# Sequence changes in a minibinder against a Hymenobacter BLUF protein

The target is a BLUF domain-containing protein from Hymenobacter.

Target sequence: MLGKAMFYQLIYVSVAFAPFTNPELHALAAQARAHNSQRHITGILFYGEGYFAQVLEGAQEEVESLYASIKRDTRHHHVTLVVRGTRPRREFPHWSMACRQLTYPAFAQLVKCLPETAHEVKTATGSHSLGARIAPYVEQGVRL

Starting binder sequence: EEEEEEEKKEKMKKILKVMYLGHKERAKRTGTDLELLKKISADDLEPLDVPTDDPGAFIYKNDGKTYSLSKNNLVELPPQ

The predicted pose of the binder on its target:
């Protein structure tokens, strides 16, 4: 008998069609929080000088539906899946969508530390968890 | 294991392609690096995991040559 819920985690990177202004970033963050809260999707969105990286967590059907909409959004392009998988618990259970603005070097280091395999999504814990690995970028990033 | 290593390499290729294409778009808007960009194919980028002084740099090979990509700088590195 399987008694535990499984959560889908999906991570993508993309290129903004044009640089976002600070007001545009705040508006995007507010929109993301409102939408994700209603669908019980949690995660974090990073913007780094013309690039996005986002972690989405939730029911598989909800995350995949959102990702399809994200791929159609004309405000960015080259939307590229980094990894997806399932895990027994959310990494970011308290955030409908945290949003952070990074410098380019910080963003580049962030994307280098993202999970590289579905196995890591499924099994990473403790200091190797996604949350632990990206925490420095969450802390140094400008809250949106 | 070797399967996990290949998966990591493929993931890094995807990330490198995104970062390169973003640089290409910025270079077109600013008129920088245009001659070098004409010589590089986004489908042939092979990431190298080598030390660098610039934590934001991506080091990679294309057509036997080595490059360093940073925010607004794409440079061909000397052969080594």
């Amino acid at each position: 008998m399987l008694g535990k819920a499984m959560f889908y985690q999906l991570i993508y990177v993309s290129v903004a069609f044009a640089p976002f202004t600070n007001p545009e970033l705040h508006a995007l963050a507010a929109q993301a929080r409102a939408h994700n809260s209603q669908r019980h999707i949690t995660g974090i969105l990073f913007y780094g000088e013309g690039y996005f990286a986002q972690v989405l967590e939730g029911a598989q059907e909800e995350v995949e539906s959102l990702y399809a909409s994200i791929k159609r959004d004309t405000r960015h392009h080259h939307v590229t899946l980094v990894v997806r998988g399932t895990r027994p618990r959310r990494e970011f259970p308290h955030w409908s969508m945290a949003c952070r603005q990074l410098t380019y070097p910080a963003f580049a280091q962030l994307v280098k530390c993202l999970p590289e395999t579905a196995h890591e999504v499924k099994t990473a814990t403790g200091s190797h968890s996604l949350g632990a690995r990206i925490a420095p970028y969450v802390e140094q990033g400008v809250r949106l | 294991e070797e399967e996990e290593e290949e998966e990591k390499k493929e993931k890094m290729k995807k990330i490198l392609k995104v970062m390169y294409l973003g640089h290409k778009e910025r270079a077109k808007r600013t008129g920088t690096d245009l001659e070098l960009l004409k010589k590089i194919s986004a489908d042939d980028l092979e990431p190298l995991d080598v030390p660098t002084d610039d934590p934001g740099a991506f080091i990679y090979k294309n057509d036997g040559k080595t490059y360093s990509l940073s925010k607004n700088n794409l440079v061909e590195l000397p052969p080594q």

Nothing here is measured: all structures and effects on binding are computed predictions.

## 1. I40V and K61R

Binder Ile40, in a loop, and Lys61, in the first strand, have no lasting contact with the target. The variant outperforms the starting design in silico, and both changes are kept. Neither new residue engages the target, so contacts do not explain the gain, and neither change can be credited alone.

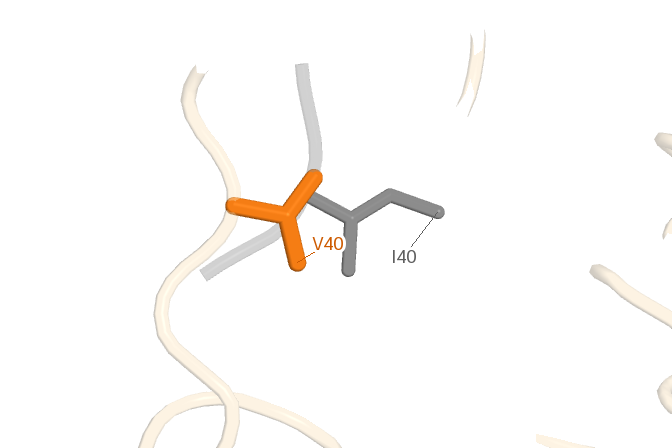
I40V, with the old side chain gray and the new one orange; target residues, blue in close-ups, are too distant to appear here. The close-ups each come from a single predicted structure, whose polar contacts are dashed; the description keeps to bonds found in a majority of the models.

## 2. L21E

Leu21, in the binder's first helix, rests against target His78. The prediction is essentially unchanged, and the change is dropped. Glu21 keeps that contact and binder Glu25 gains one with target Val15, suggesting that position 21 need not be hydrophobic.

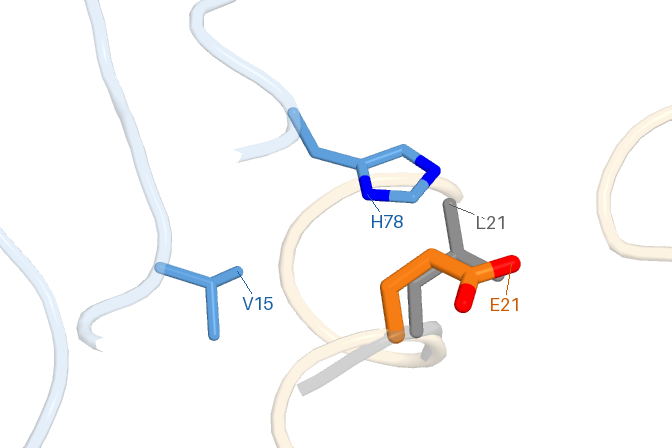
L21E beside target Val15 and His78.

## 3. K11N and K71Y

Binder Lys11, in the first helix, touches target Val82, Leu114 and Glu116, forms a salt bridge with Glu116, and hydrogen-bonds to the backbone of Lys112 and Leu114. Binder loop residue Lys71 touches target Tyr104 and forms a salt bridge with Glu49. The variant ranks level with the best design so far and is set aside.

Asn11 hydrogen-bonds to the target's Val82 backbone and touches Pro115, while Tyr71 keeps both neighbours without the salt bridge. New contacts, including a salt bridge from binder Lys8 to target Glu120, may offset the losses.

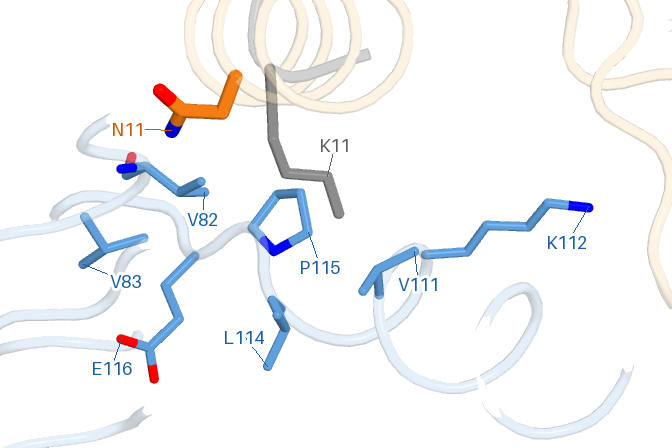
K11N with target residues including Val82, Pro115 and Glu116.

## 4. G56Y

Gly56, in a binder loop, only grazes target Tyr104, Pro105, Ala108 and Lys112. The change is expected to reduce affinity sharply and is rejected. Tyr56 meets target Pro105 and Gln109, while binder Pro55 loses Gln109. The loop probably needs glycine's small size or backbone freedom to lie against this target helix.

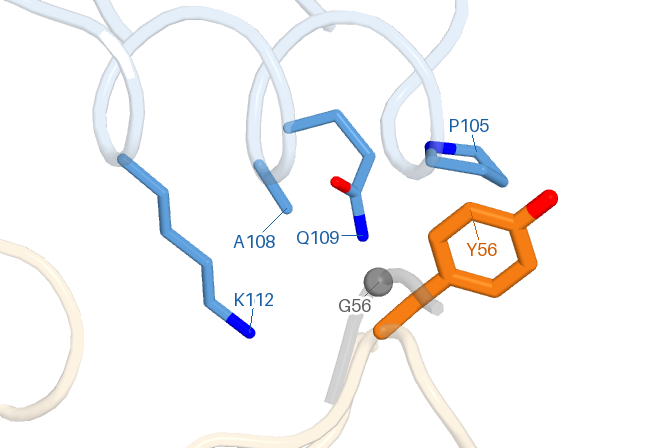
G56Y with target Pro105, Ala108, Gln109 and Lys112.

## 5. K11T, M12W, P55E and N73G

In the binder's first helix, Lys11 has the contacts described above and Met12 brushes target Lys112. In its loops, Pro55 touches target Gln109 and makes a backbone hydrogen bond to Lys112, while Asn73 has no stable partner on the target. The variant comes out far behind in the prediction and is discarded.

Thr11 and Trp12 both hydrogen-bond to target Glu116, but Glu55 only skims the target. Losing the proline's contacts and rigidity may be responsible, although no change is isolated.

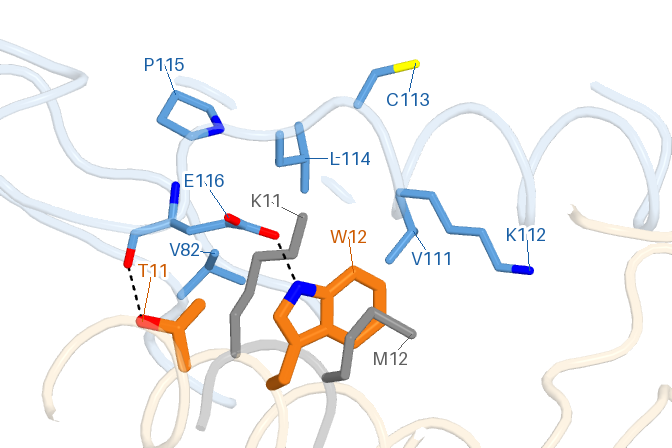
K11T and M12W with target residues including Val82, Lys112 and Glu116.

## 6. K11A

Binder Lys11, which reaches target Val82, Lys112, Leu114 and Glu116, now changes alone. This is expected to enhance affinity, and the variant becomes the best design so far.

Ala11 touches only target Pro115, while binder Glu4, Lys8 and Met12 gain contacts with target Thr117, Glu120 and Lys112, respectively. A small, helix-favoring residue may let the helix settle against the target. Variant 3 gains those contacts without improving, however, so they are not the whole explanation.

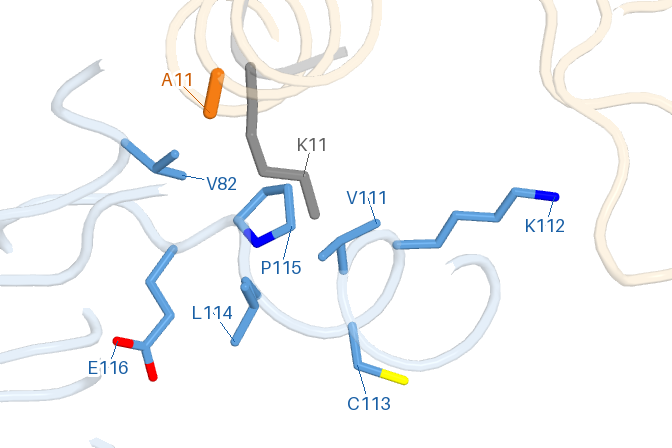
K11A with target residues including Lys112, Pro115 and Glu116.

## 7. M19L

Met19, in the binder's first helix, lies against target Tyr51, Tyr104 and Phe107, and its backbone hydrogen-bonds to Tyr51. In silico, the variant underperforms by a wide margin, so methionine stays. Leu19 holds Tyr51 but loses the other two rings. Branched leucine apparently cannot reach into this aromatic cluster as the longer, flexible methionine does.

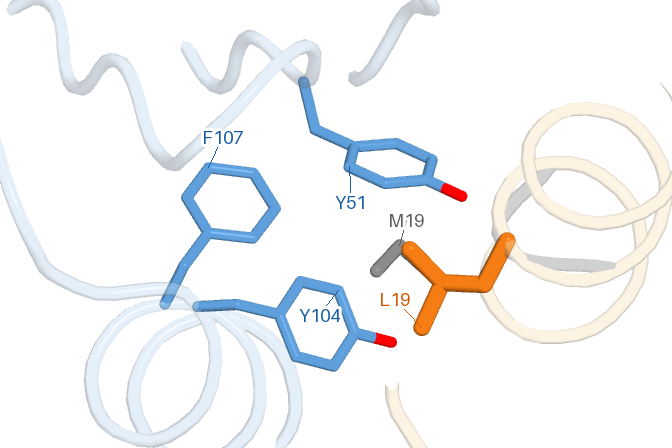
M19L with target Tyr51, Tyr104 and Phe107.

## 8. H23F

Binder His23, a helical turn beyond Met19, hydrogen-bonds to target Tyr51 and Tyr104. Predicted affinity hardly moves, and the change is not adopted. Phe23 keeps only a backbone hydrogen bond to Tyr51, but binder Val18 and Arg26 gain contacts with that tyrosine, which may compensate.

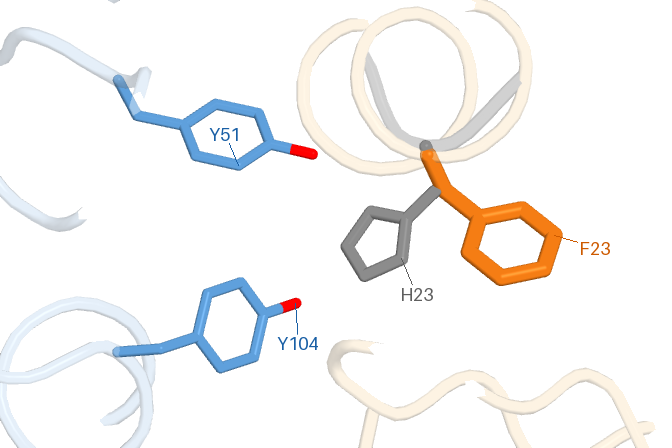
H23F with target Tyr51 and Tyr104.

## 9. A57G

Binder loop residue Ala57 hydrogen-bonds through its backbone to target Lys112. The variant comes out behind in the prediction, and alanine is retained. Gly57 makes the same bond, so lost contacts do not explain the result; glycine may leave the loop too flexible.

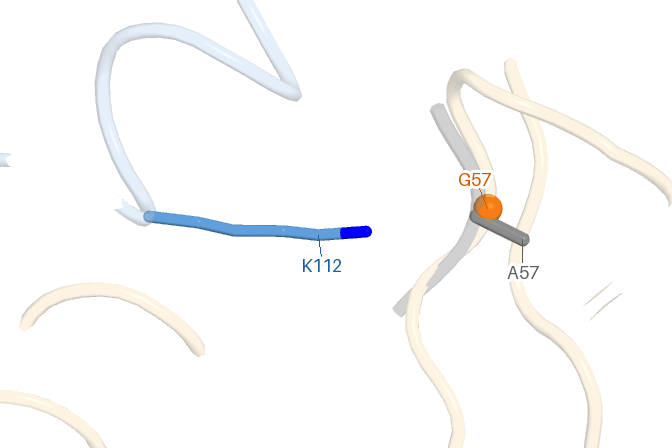
A57G beside target Lys112.

## 10. E4Y, A11Y, V18S and F58E

In the binder's first helix, Glu4 touches target Thr117, Ala11 touches Pro115, and Val18 touches Val13, Ser14 and Thr80. Binder Phe58, in the first strand, covers target Ala108, Val111 and Lys112. Together the changes are expected to reduce affinity greatly, and none is kept.

The binder can no longer be placed reliably on the target. Polar residues at hydrophobic positions 18 and 58, or crowding at 11, are plausible causes that cannot be separated.

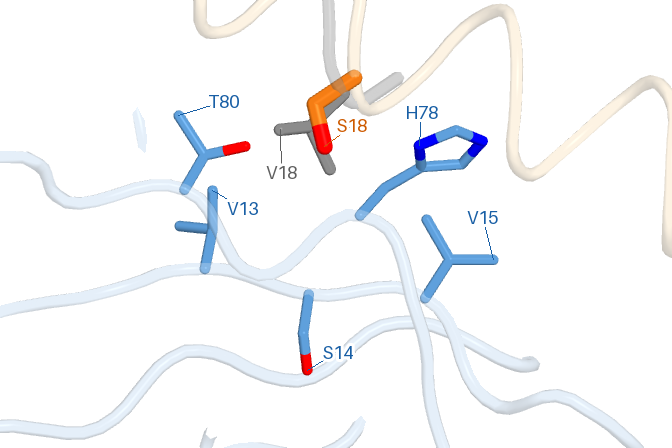
V18S with target Val13, Ser14, Val15, His78 and Thr80.

## 11. L21E, H23F, S41N and Y60F

Binder Leu21 touches target His78, and binder His23 bonds to target Tyr51 and Tyr104. The binder's Ser41, in a loop, and Tyr60, in the first strand, make no persistent target contact. This variant comes out ahead in the prediction, and all four changes carry forward.

Glu21 keeps His78 and Phe23 keeps the backbone bond to Tyr51, which binder Val18 and Arg26 again engage. Asn41 and Phe60 remain off the interface. Since L21E and H23F are each neutral alone, the gain may come from the other two changes or from the combination.

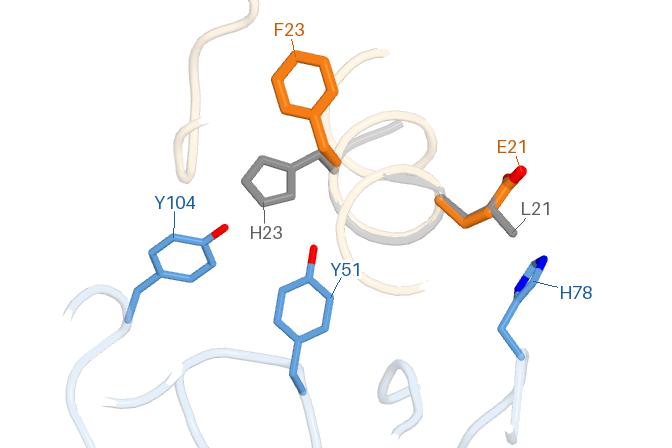
H23F and L21E with target Tyr51, His78 and Tyr104.

## 12. R26M

Arg26, in the binder's first helix, lies against target Tyr51 and hydrogen-bonds to it. The variant ties in silico with the best design so far, which stands. Met26 has no stable target contact and binder Val18 also loses Tyr51, so these particular interactions appear dispensable.

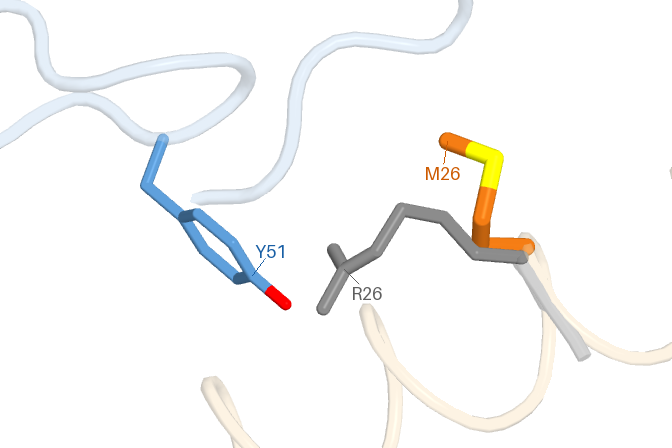
R26M beside target Tyr51.

## 13. K71F

Binder loop residue Lys71 touches target Tyr104 and pairs with the charge of Glu49. Expected affinity is about the same, and lysine stays. Phe71 touches both residues, suggesting, as variant 3 does, that the salt bridge is not essential.

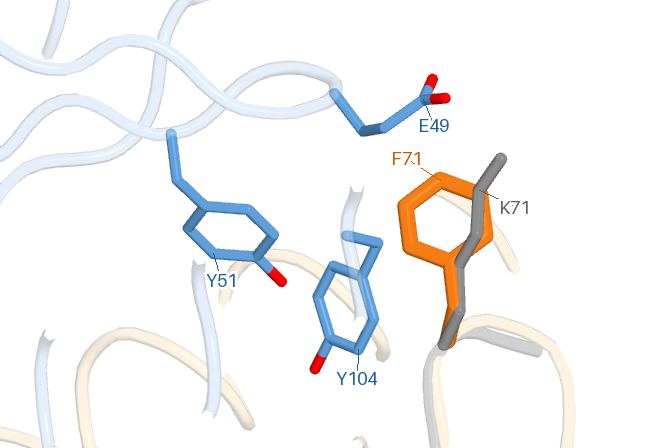
K71F with target Glu49, Tyr51 and Tyr104.

## 14. F23Y and N62S

Binder Phe23 bonds through its backbone to target Tyr51, while Asn62, in the binder's first strand, has no regular target contact. The prediction shows no clear difference, and neither change is kept. Tyr23 preserves the bond and Ser62 gains no partner. A backbone interaction would explain why position 23 accepts different rings.

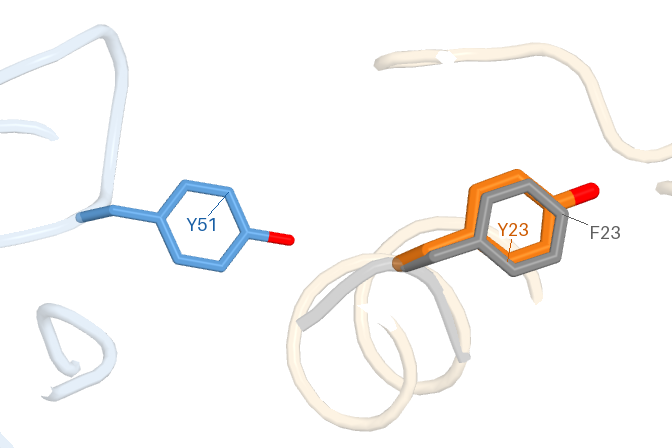
F23Y beside target Tyr51.

## 15. E4S, M19W, R26L and G56L

On the binder's first helix, Glu4 touches target Thr117, Met19 the aromatic cluster, and Arg26 target Tyr51. Binder loop residue Gly56 lightly contacts target Tyr104, Pro105 and Ala108. The variant underperforms severely in silico and is rejected.

No dependable bound arrangement emerges. Added bulk at 19 and 56 is a likely cause, given their sensitivity in variants 7 and 4, but the individual effects are unresolved.

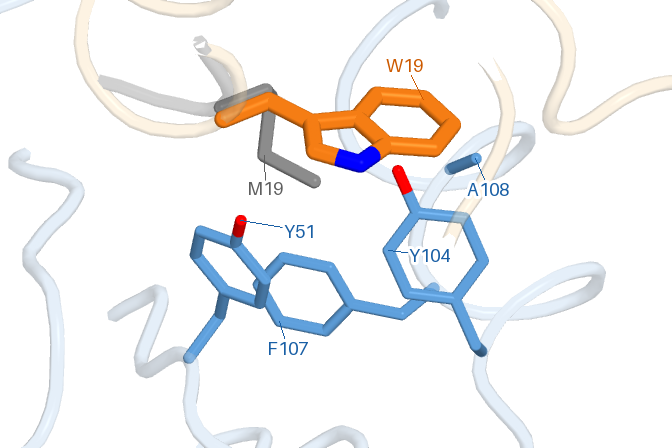
M19W, laid onto the earlier design's pose, with target Tyr51, Tyr104, Phe107 and Ala108.

## 16. I15V

Ile15, in the binder's first helix, sits against target Val82, Val111 and Pro115. Predicted affinity holds steady, and isoleucine remains. The shorter valine loses Pro115 but still meets both target valines, which seems sufficient.

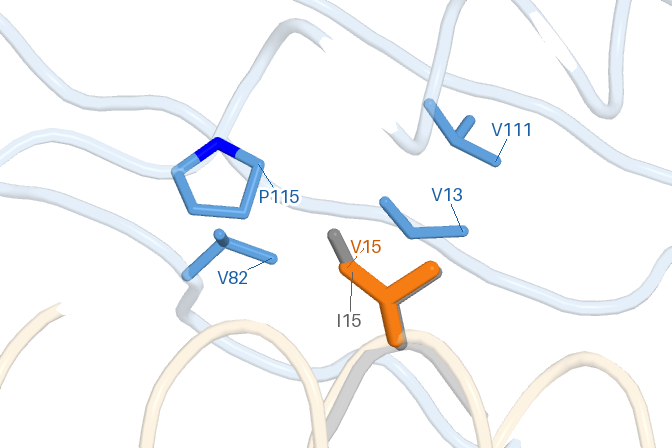
I15V with target Val13, Val82, Val111 and Pro115.

## What the predictions favor

Variant 11 is the best design overall and comes out far ahead of the start, with a confidently predicted interface. It carries K11A, L21E, H23F, I40V, S41N, Y60F and K61R.

Final binder sequence: EEEEEEEKKEAMKKILKVMYEGFKERAKRTGTDLELLKKVNADDLEPLDVPTDDPGAFIFRNDGKTYSLSKNNLVELPPQ

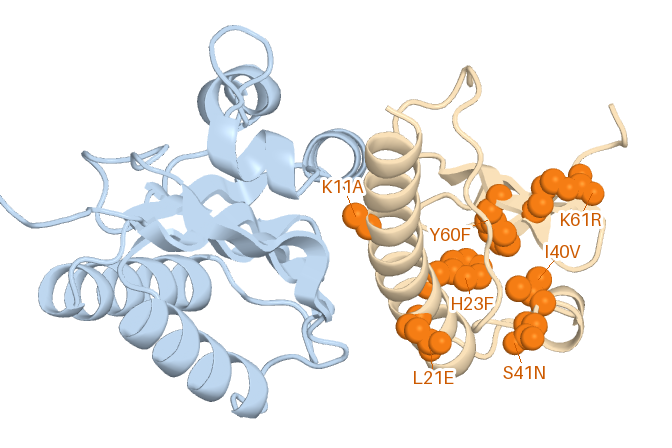
The final complex, with the target pale blue, the binder pale orange and side chains that differ from the start as orange spheres.

The modelled interface rests on the binder's first helix and residues 55–58. On the helix, the predictions favor flexible methionine at 19 for the target's Tyr51, Tyr104 and Phe107, small alanine at 11 beside target Pro115, and isoleucine or valine at 15. In the loop, they favor glycine at 56 and alanine over glycine at 57. Binder Val18, Pro55 and Phe58 seem worth preserving as nonpolar contacts, although they are replaced only alongside other changes.

Binder positions 21, 23, 26 and 71 tolerate the alternatives tried singly, and several side-chain hydrogen bonds and salt bridges appear expendable. The predictions argue against leucine at 19, bulk at 56 and, less certainly, large rings at 11 or 19 and polar residues at 18, 55 or 58.